Side-chain changes in a nanobody directed at a DUF327 protein

The target is a DUF327 domain-containing protein from Clostridia, and the sequence used here may represent just one domain of it. The site is a helical surface that mixes hydrophobic, polar and charged side chains.

Target sequence: MRVSLSPEFGLPKDLLIHKEQSGQKFSEQLNVAEKTHLKYQMDLEFNAINEIGQRLCKKMLLKDLKEYRQRIAEFLKICISQGFSFKENYFQTRYGRSKVLSMIKIVNQKLIDLAQELLLENRDSLKVMALVDEISGLLLDIYA

Starting nanobody (VHH): EVQLVESGGGLVQAGGSLRLSCVASGINVSDSFIAWYRQPPGNERDWVATILDSSIKYADSVKGRFTVSRDNAKNTLYLQMNSLEPEDTATYYCWDLDNDIWGQGTLVTVSS

Modelled complex:
């Protein structure tokens, strides 16, 4: 038998008072919820990327490279196009934007290296692991 | 369905130039992970260059002589080959790494 953990009902009077004070307060609460939701979604996608990366390390299949690259591209697209950065001031500066774009270029260079390693007859699983780990670190540095 | 069609091969004298085209359908070259390979007569395929987004890597043997570019409106990848040498004689292929699809190839012959 499952017990529902519904929120306590009968909102506190001080919460109701804050609600009445302004629509700005609702807007701020929605913005916090939206940021929390976006962070959660980015964390989930980062974890999914890392799971595919571990599969690449283990199976070393070119088919898994497609999924890996495409998820990384979508992840980075969200980081850039939404202006989404948990380091908001970082993106506002010319230096910070240049550094993030340099990191993305390095990610793409490592994806090219990864593809080349996966095509070798004597592909080295340790090299694949190193490239996947470097990509993971770069992605974390970009969005976290 | 993904297809790649190479063209622009032919006979050229040493020191000359050629531009190869790889016309894609079923994918967008702007979003794609594509490589140029070449197969010299009687030999295995050699890597030439790879493009992903704005990042390009070249094999050492062609660096400085070959340039990869795209025309997104024509959905076409180009390989500009300059200062050609007889050792560049090969069938040139483009390859979509994402879908593991090769083109039919275009023959380049560099005469002395």
């Amino acid at each position: 038998m499952r017990v529902s953990l519904s929120p306590e009902f009968g909102l506190p009077k001080d919460l109701l008072i804050h609600k009445e004070q302004s629509g700005q307060k609702f807007s701020e609460q929605l913005n916090v919820a939206e940021k929390t939701h976006l962070k959660y979604q980015m964390d989930l996608e980062f974890n999914a990327i890392n799971e595919i990366g571990q599969r690449l390390c283990k199976k070393m299949l070119l088919k898994d490279l497609k999924e890996y690259r495409q998820r990384i591209a979508e992840f980075l697209k969200i980081c850039i196009s939404q202006g989404f950065s948990f380091k908001e001031n970082y993106f506002q500066t010319r230096y910070g934007r240049s550094k993030v774009l340099s990191m993305i270029k390095i990610v793409n260079q490592k994806l090219i290296d990864l593809a080349q390693e996966l095509l070798l007859e004597n592909r080295d699983s340790l090299k694949v692991m190193a490239l996947v780990d470097e990509i993971s670190g770069l992605l974390l540095d970009i969005y976290a | 369905e993904v297809q790649l069609v190479e063209s622009g091969g032919g006979l050229v004298q040493a020191g000359g130039s050629l531009r190869l085209s790889c016309v894609a359908s079923g994918i967008n070259v702007s979003d794609s992970f594509i490589a140029w390979y070449r197969q010299p007569p009687g030999n295995e395929r050699d890597w030439v260059a790879t493009i992903l987004d704005s990042s390009i890597k070249y094999a050492d043997s062609v660096k400085g002589r070959f340039t990869v570019s795209r025309d997104n409106a024509k959905n076409t990848l180009y390989l500009q080959m300059n200062s050609l040498e007889p050792e560049d004689t090969a069938t040139y292929y483009c390859w979509d790494l994402d879908n593991d699809i090769w083109g039919q190839g275009t023959l380049v012959t560099v005469s002395s």

All structures and outcomes here are computed predictions, not laboratory measurements. Residues are numbered sequentially along each chain, without an antibody numbering scheme.

In the starting model, the binder's Phe33 (CDR1), Thr50, Leu52 and Lys57 (all CDR2) gather around target Ile112, while framework Trp47 rests on target Gln116. CDR3 reaches the target's Leu62, Lys66, Arg69 and Leu119. Every change is made in the binder, and each variant is compared with its parent, the best design so far.

1. With D98Y in CDR3, the modelled interface deteriorates sharply. The parent's Asp98 lies against target Lys66 and forms a salt bridge with target Arg69. Tyrosine puts a large neutral ring beside these two positive residues, so lost charge pairing is a plausible cause. The variant cannot be placed reliably, leaving its new contacts unknown, and it is dropped.

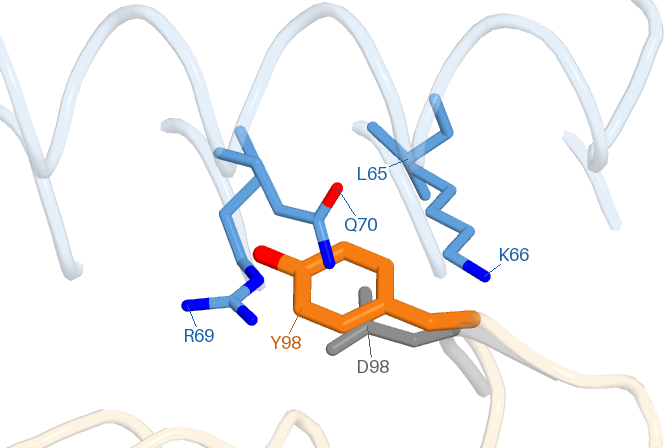
D98Y near target Lys66 and Arg69, with the old side chain gray, the new one orange and target residues blue. These views use one predicted model apiece and draw its polar contacts as dashes; the description keeps to bonds found in a majority of the models.

2. Combining D31Q in CDR1 with L52Y in CDR2 makes the nanobody far less likely to bind, by the model. Binder Asp31 hydrogen-bonds to target Arg69 through its backbone, which glutamine could in principle also do. Binder Leu52 nestles among target Arg69, Asn108, Leu111 and Ile112, where tyrosine may be too bulky. No dependable complex emerges to check this, and neither change is kept.

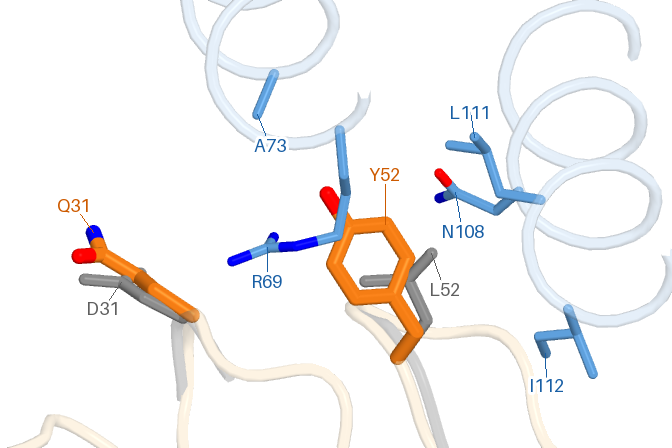
L52Y and D31Q with target Arg69, Asn108, Leu111 and Ile112.

3. The variant carrying D53F, K57L, W95F and D98Y comes out far behind in the prediction. In the parent's CDR2, Asp53 only grazes target Asn108, but Lys57 pairs with target Asp113. In CDR3, Trp95 covers target Leu62 and Leu119, and Asp98 pairs with target Arg69. Removing those salt bridges while shrinking the ring could explain why the model finds no settled arrangement. The parent stays.

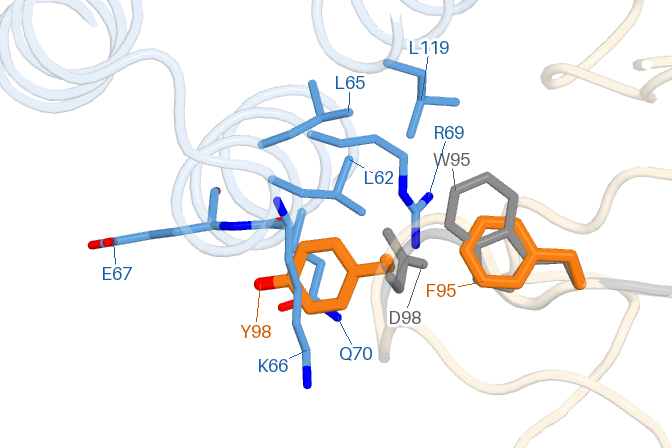
D98Y and W95F beside target Leu62, Lys66, Arg69 and Leu119.

4. F33W with L97R is expected to hurt greatly. Binder Phe33 sits against target Arg69, Ile112 and Ala115, and Leu97 in CDR3 brushes the same alanine. Tryptophan may crowd this patch, while arginine brings positive charge to a loop facing basic and hydrophobic residues. The variant's placement is uncertain, and both changes are discarded.

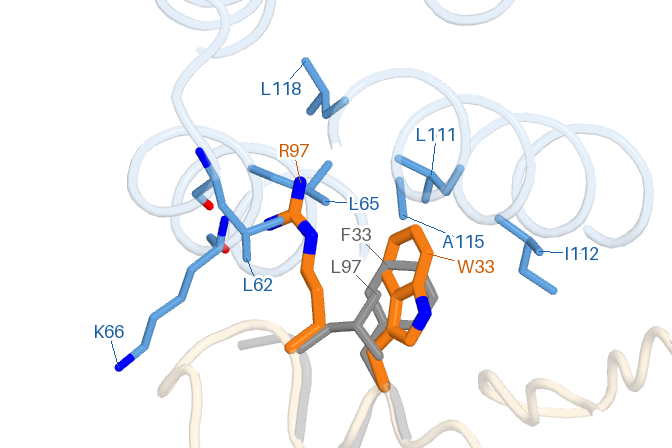
F33W and L97R among target Leu62, Lys66, Ile112 and Ala115.

5. For L52Y with S55Y, computed binding goes down steeply. Both parent residues in CDR2 touch target Asn108, and Leu52 also meets the target's Arg69, Leu111 and Ile112. Two added rings may not fit, although no reliable structure shows a clash. L52Y has now appeared in two rejected variants, each time with another change, so its own share is unresolved.

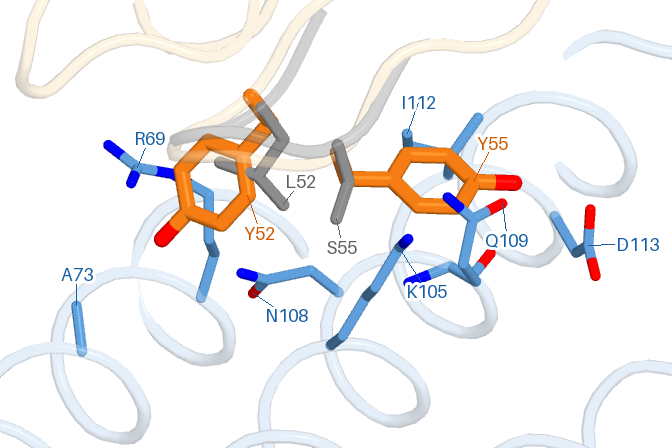
L52Y and S55Y near target Arg69, Lys105, Asn108 and Ile112.

6. D53T and I56Y, both in CDR2, leave the variant far behind its parent in the prediction. Binder Asp53 and Ile56 make only glancing contact with target Asn108 and Gln109, respectively, yet the model no longer positions the nanobody with confidence. The contacts do not explain this result. The starting design remains the parent.

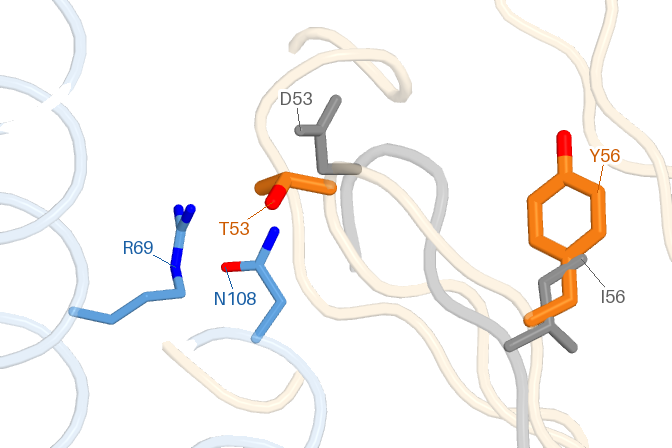
D53T and I56Y with target Arg69 and Asn108.

7. With F33M alone, the modelled interface improves. Phenylalanine at this CDR1 position touches target Arg69, Ile112 and Ala115; methionine keeps Arg69 and Ala115 but reaches Leu111 in place of Ile112. A slimmer, flexible hydrophobic chain probably follows the helical surface better than a rigid ring. This variant becomes the parent.

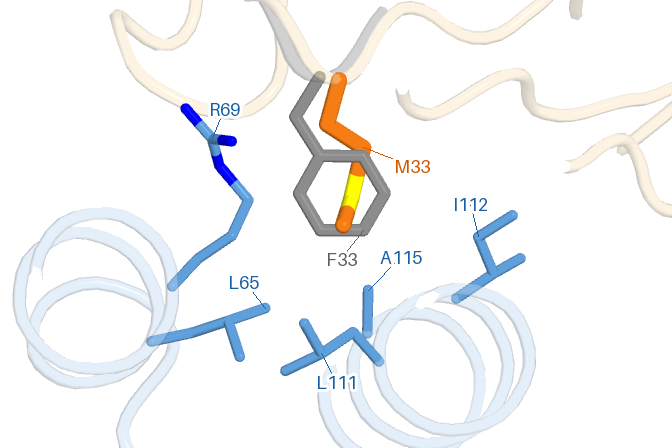
F33M amid target Arg69, Leu111, Ile112 and Ala115.

8. L52D sends computed binding sharply down. Binder Leu52 lies against target Arg69, Asn108, Leu111 and Ile112, whereas the aspartate variant has no trustworthy placement. An acid might seem a good partner for Arg69, but burying it against leucine and isoleucine probably costs more than charge pairing could repay. This single change shows that position 52 matters in its own right, and leucine stays.

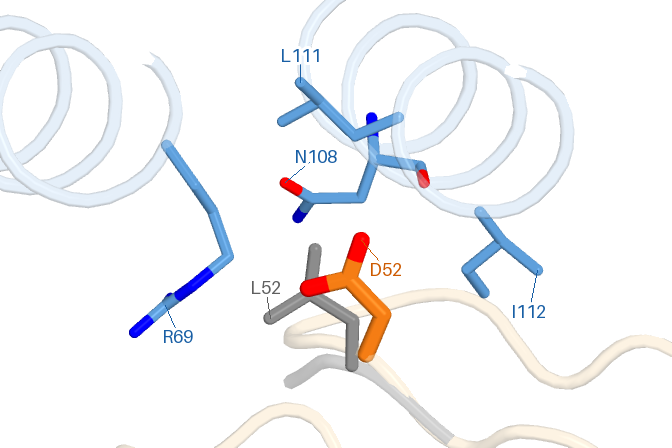
L52D facing target Arg69, Asn108, Leu111 and Ile112.

9. T50I in CDR2 leaves the prediction about level. Binder Thr50 touches target Ile112, and isoleucine reaches target Gln116 as well. Nearby, binder Lys57 gains packing and a hydrogen bond with Gln116 but loses its packing against target Asp113. The gains and the loss may offset each other, and the parent retains threonine.

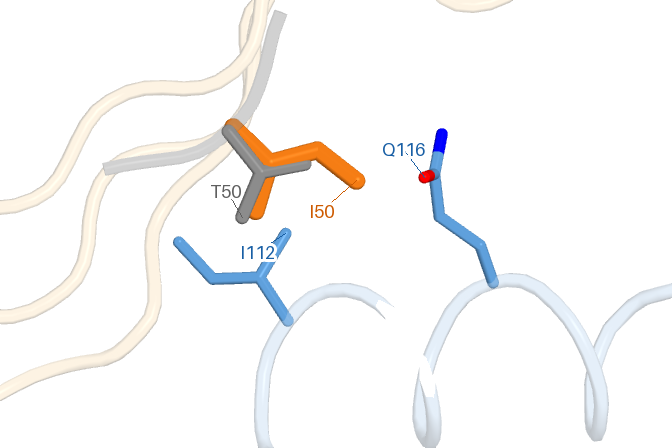
T50I next to target Ile112 and Gln116.

10. Together, S55T and W95Y are expected to help. In this parent, Ser55 touches target Asn108 and hydrogen-bonds to the backbone of target Lys105. Threonine gives up that bond but, with its extra methyl group, lies against both Asn108 and Gln109 of the target. In CDR3, Tyr95 keeps tryptophan's contact with target Leu119 and loses the one with Leu62. The contacts alone do not account for the gain, and neither change can be credited separately. Both pass into the new parent.

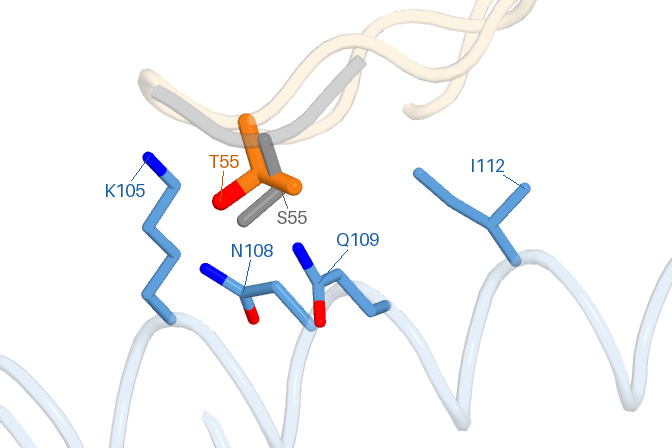
S55T alongside target Lys105, Asn108 and Gln109.

11. Pairing T50D with L52V makes the modelled interface deteriorate severely. The parent's Thr50 and Leu52 both cover target Ile112. Aspartate would bring charge to that hydrophobic side chain, and the shorter valine may not span the surface that leucine does. No convincing complex is predicted, so the pair is set aside.

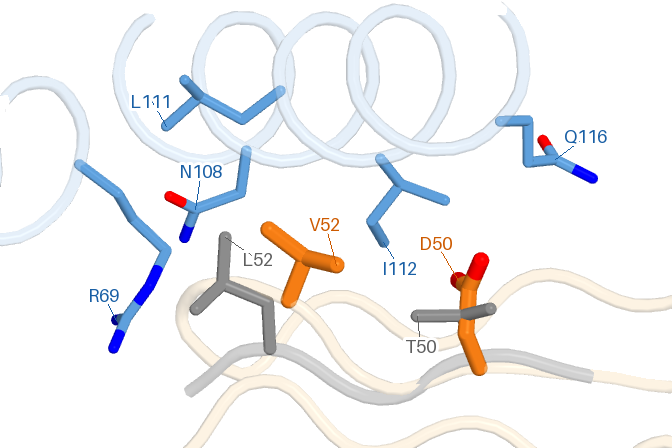
L52V and T50D around target Asn108, Leu111, Ile112 and Gln116.

12. A variant with T50W and D98T is much less likely to bind, by the model. Tryptophan needs far more room than binder Thr50 occupies against target Ile112, and threonine cannot reproduce the salt bridge from binder Asp98 to target Arg69. Either could account for the ill-defined placement. The parent is unchanged.

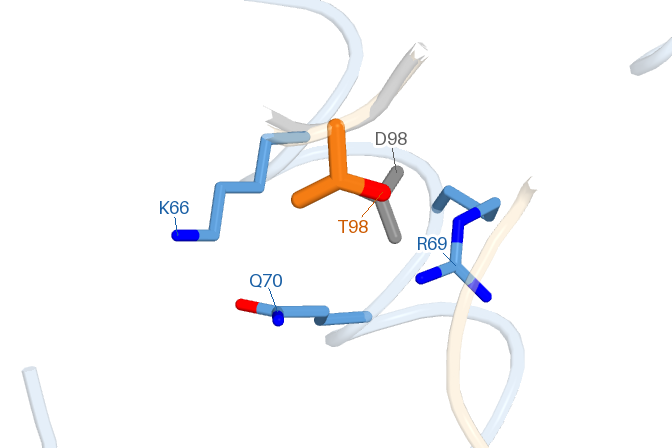
D98T near target Lys66, Arg69 and Gln70.

13. S32N in CDR1 and Y95D in CDR3 come out far behind in the prediction. Binder Ser32 scarcely meets target Arg69, while Tyr95 rests on target Leu119. Replacing that ring with a small acid seems the likelier problem, but the changes are not separated and the variant's contacts cannot be read reliably. Neither is carried forward.

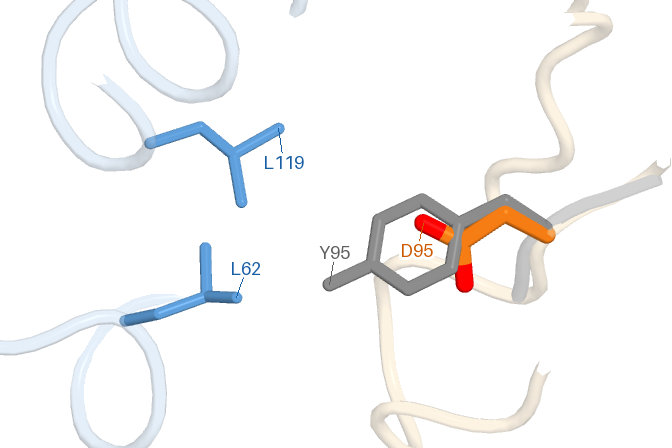
Y95D with target Leu62 and Leu119.

14. With D98E, computed binding is essentially unchanged. Glutamate preserves the contact with target Lys66 and the salt bridge to target Arg69, and its longer chain also lies along that arginine. Elsewhere, binder Leu97 gains target Leu119, while binder Lys57 loses target Gln109. Position 98 appears to accept either acid, and the parent keeps aspartate.

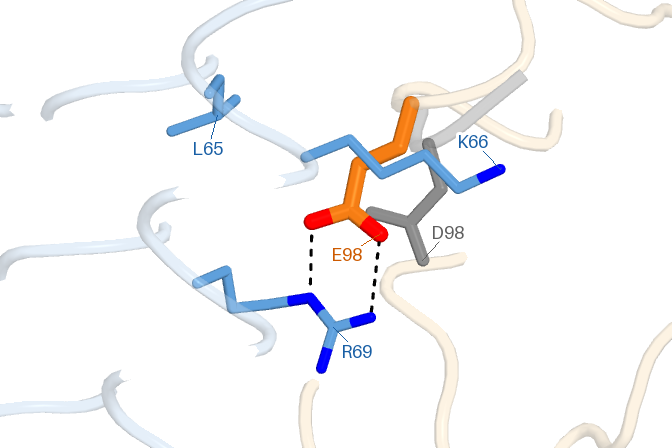
D98E beside target Leu65, Lys66 and Arg69.

15. The combination of L52P, K57E, Y95F and N99I is expected to hurt badly. Proline removes the binder's leucine from the patch around target Ile112 and may distort CDR2. Glutamate at 57 would face target Asp113 with a like charge. In CDR3, isoleucine cannot make Asn99's side-chain hydrogen bond to target Lys66, though phenylalanine could still cover target Leu119. With no firm structure and no change isolated, the blame cannot be divided, and the parent stands.

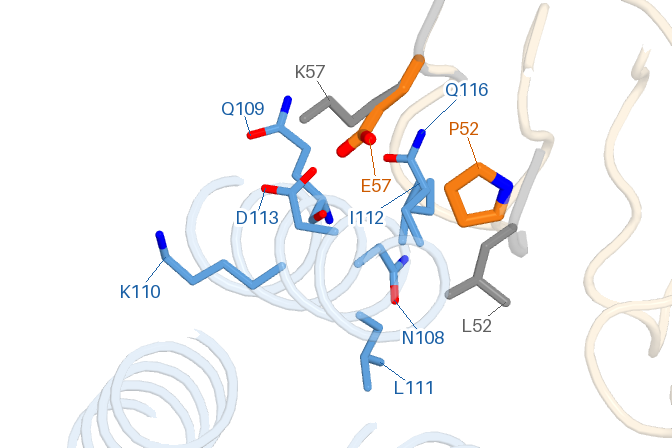
K57E and L52P along target Asn108, Gln109, Ile112 and Asp113.

16. With L52A and L97Y, computed binding falls a long way. Alanine is probably too short to replace binder Leu52 against target Leu111 and Ile112. Tyrosine may be too large where binder Leu97 now sits against target Ala115. The model cannot settle on a complex, and both changes are rejected.

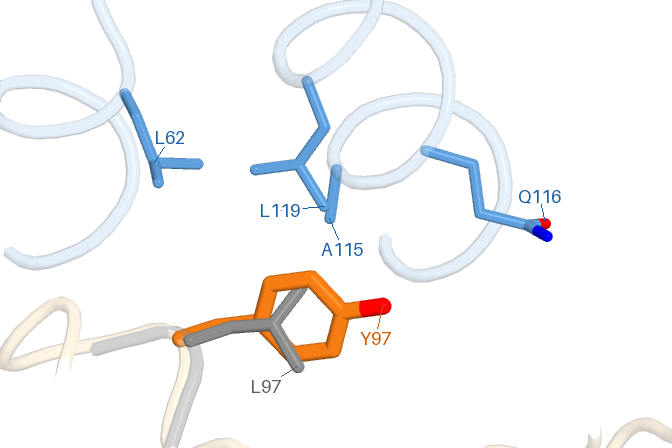
L97Y near target Leu62, Ala115 and Leu119.

17. The variant with S30A, L97V, D98E and N99D comes out ahead in the prediction. In CDR3, Asp99 forms a salt bridge to target Lys66 where asparagine made a hydrogen bond. Glu98 keeps the bridge to target Arg69 and adds packing against it. Val97 trades leucine's firmer contact with target Ala115 for light touches on Leu62, Ala115 and Leu119, and position 30 in CDR1 has no steady contact before or after. Binder Met33 also loses target Arg69, and binder Lys57 loses target Gln109. Since D98E alone was neutral, the new charge pair is an attractive explanation, but no variant isolates it. All four changes are kept.

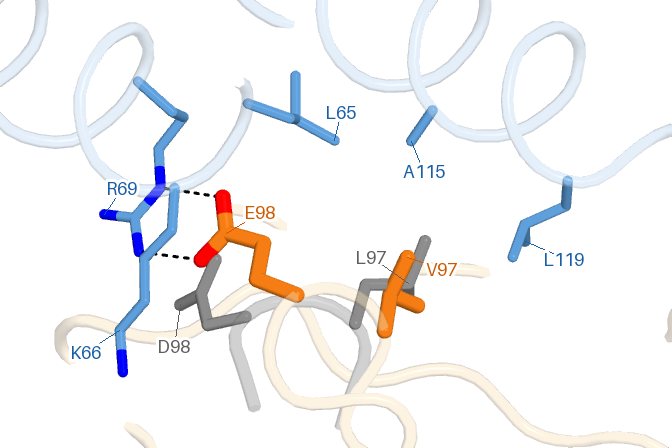
D98E and L97V with target Lys66, Arg69, Ala115 and Leu119.

Variant 17 is the best design overall, and its confidently modelled interface is far ahead of the starting one. It carries S30A, F33M, S55T, W95Y, L97V, D98E and N99D.

Final sequence: EVQLVESGGGLVQAGGSLRLSCVASGINVADSMIAWYRQPPGNERDWVATILDSTIKYADSVKGRFTVSRDNAKNTLYLQMNSLEPEDTATYYCYDVEDDIWGQGTLVTVSS

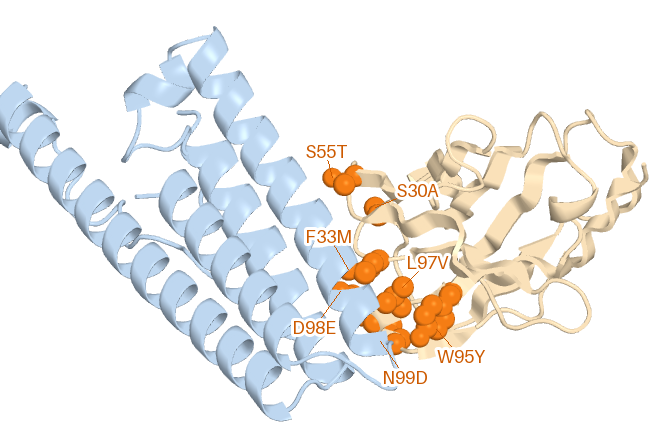
The whole final complex, with the target pale blue, the binder pale orange and side chains that differ from the start as orange spheres.

Against this target, the predictions favor medium-sized hydrophobic side chains over its Leu111, Ile112 and Ala115. The binder supplies these with Met33, which outperforms phenylalanine, and Leu52, which no variant replaces without a large predicted loss. Binder position 50 accepts threonine or isoleucine. Around this center, the binder's Trp47 covers target Gln116, Thr55 meets target Asn108 and Gln109, and an aromatic ring at 95 rests on target Leu119.

At the edges, the predictions favor complementary charges: binder Lys57 opposite target Asp113, either acid at binder position 98 opposite target Arg69, and, less certainly, binder Asp99 opposite target Lys66. They argue most directly against an acid at 52 and against trading the acid at 98 for a neutral ring. Bulkier rings at 33, 50, 52, 55 or 97 also look worth avoiding, although that evidence comes only from variants with several changes.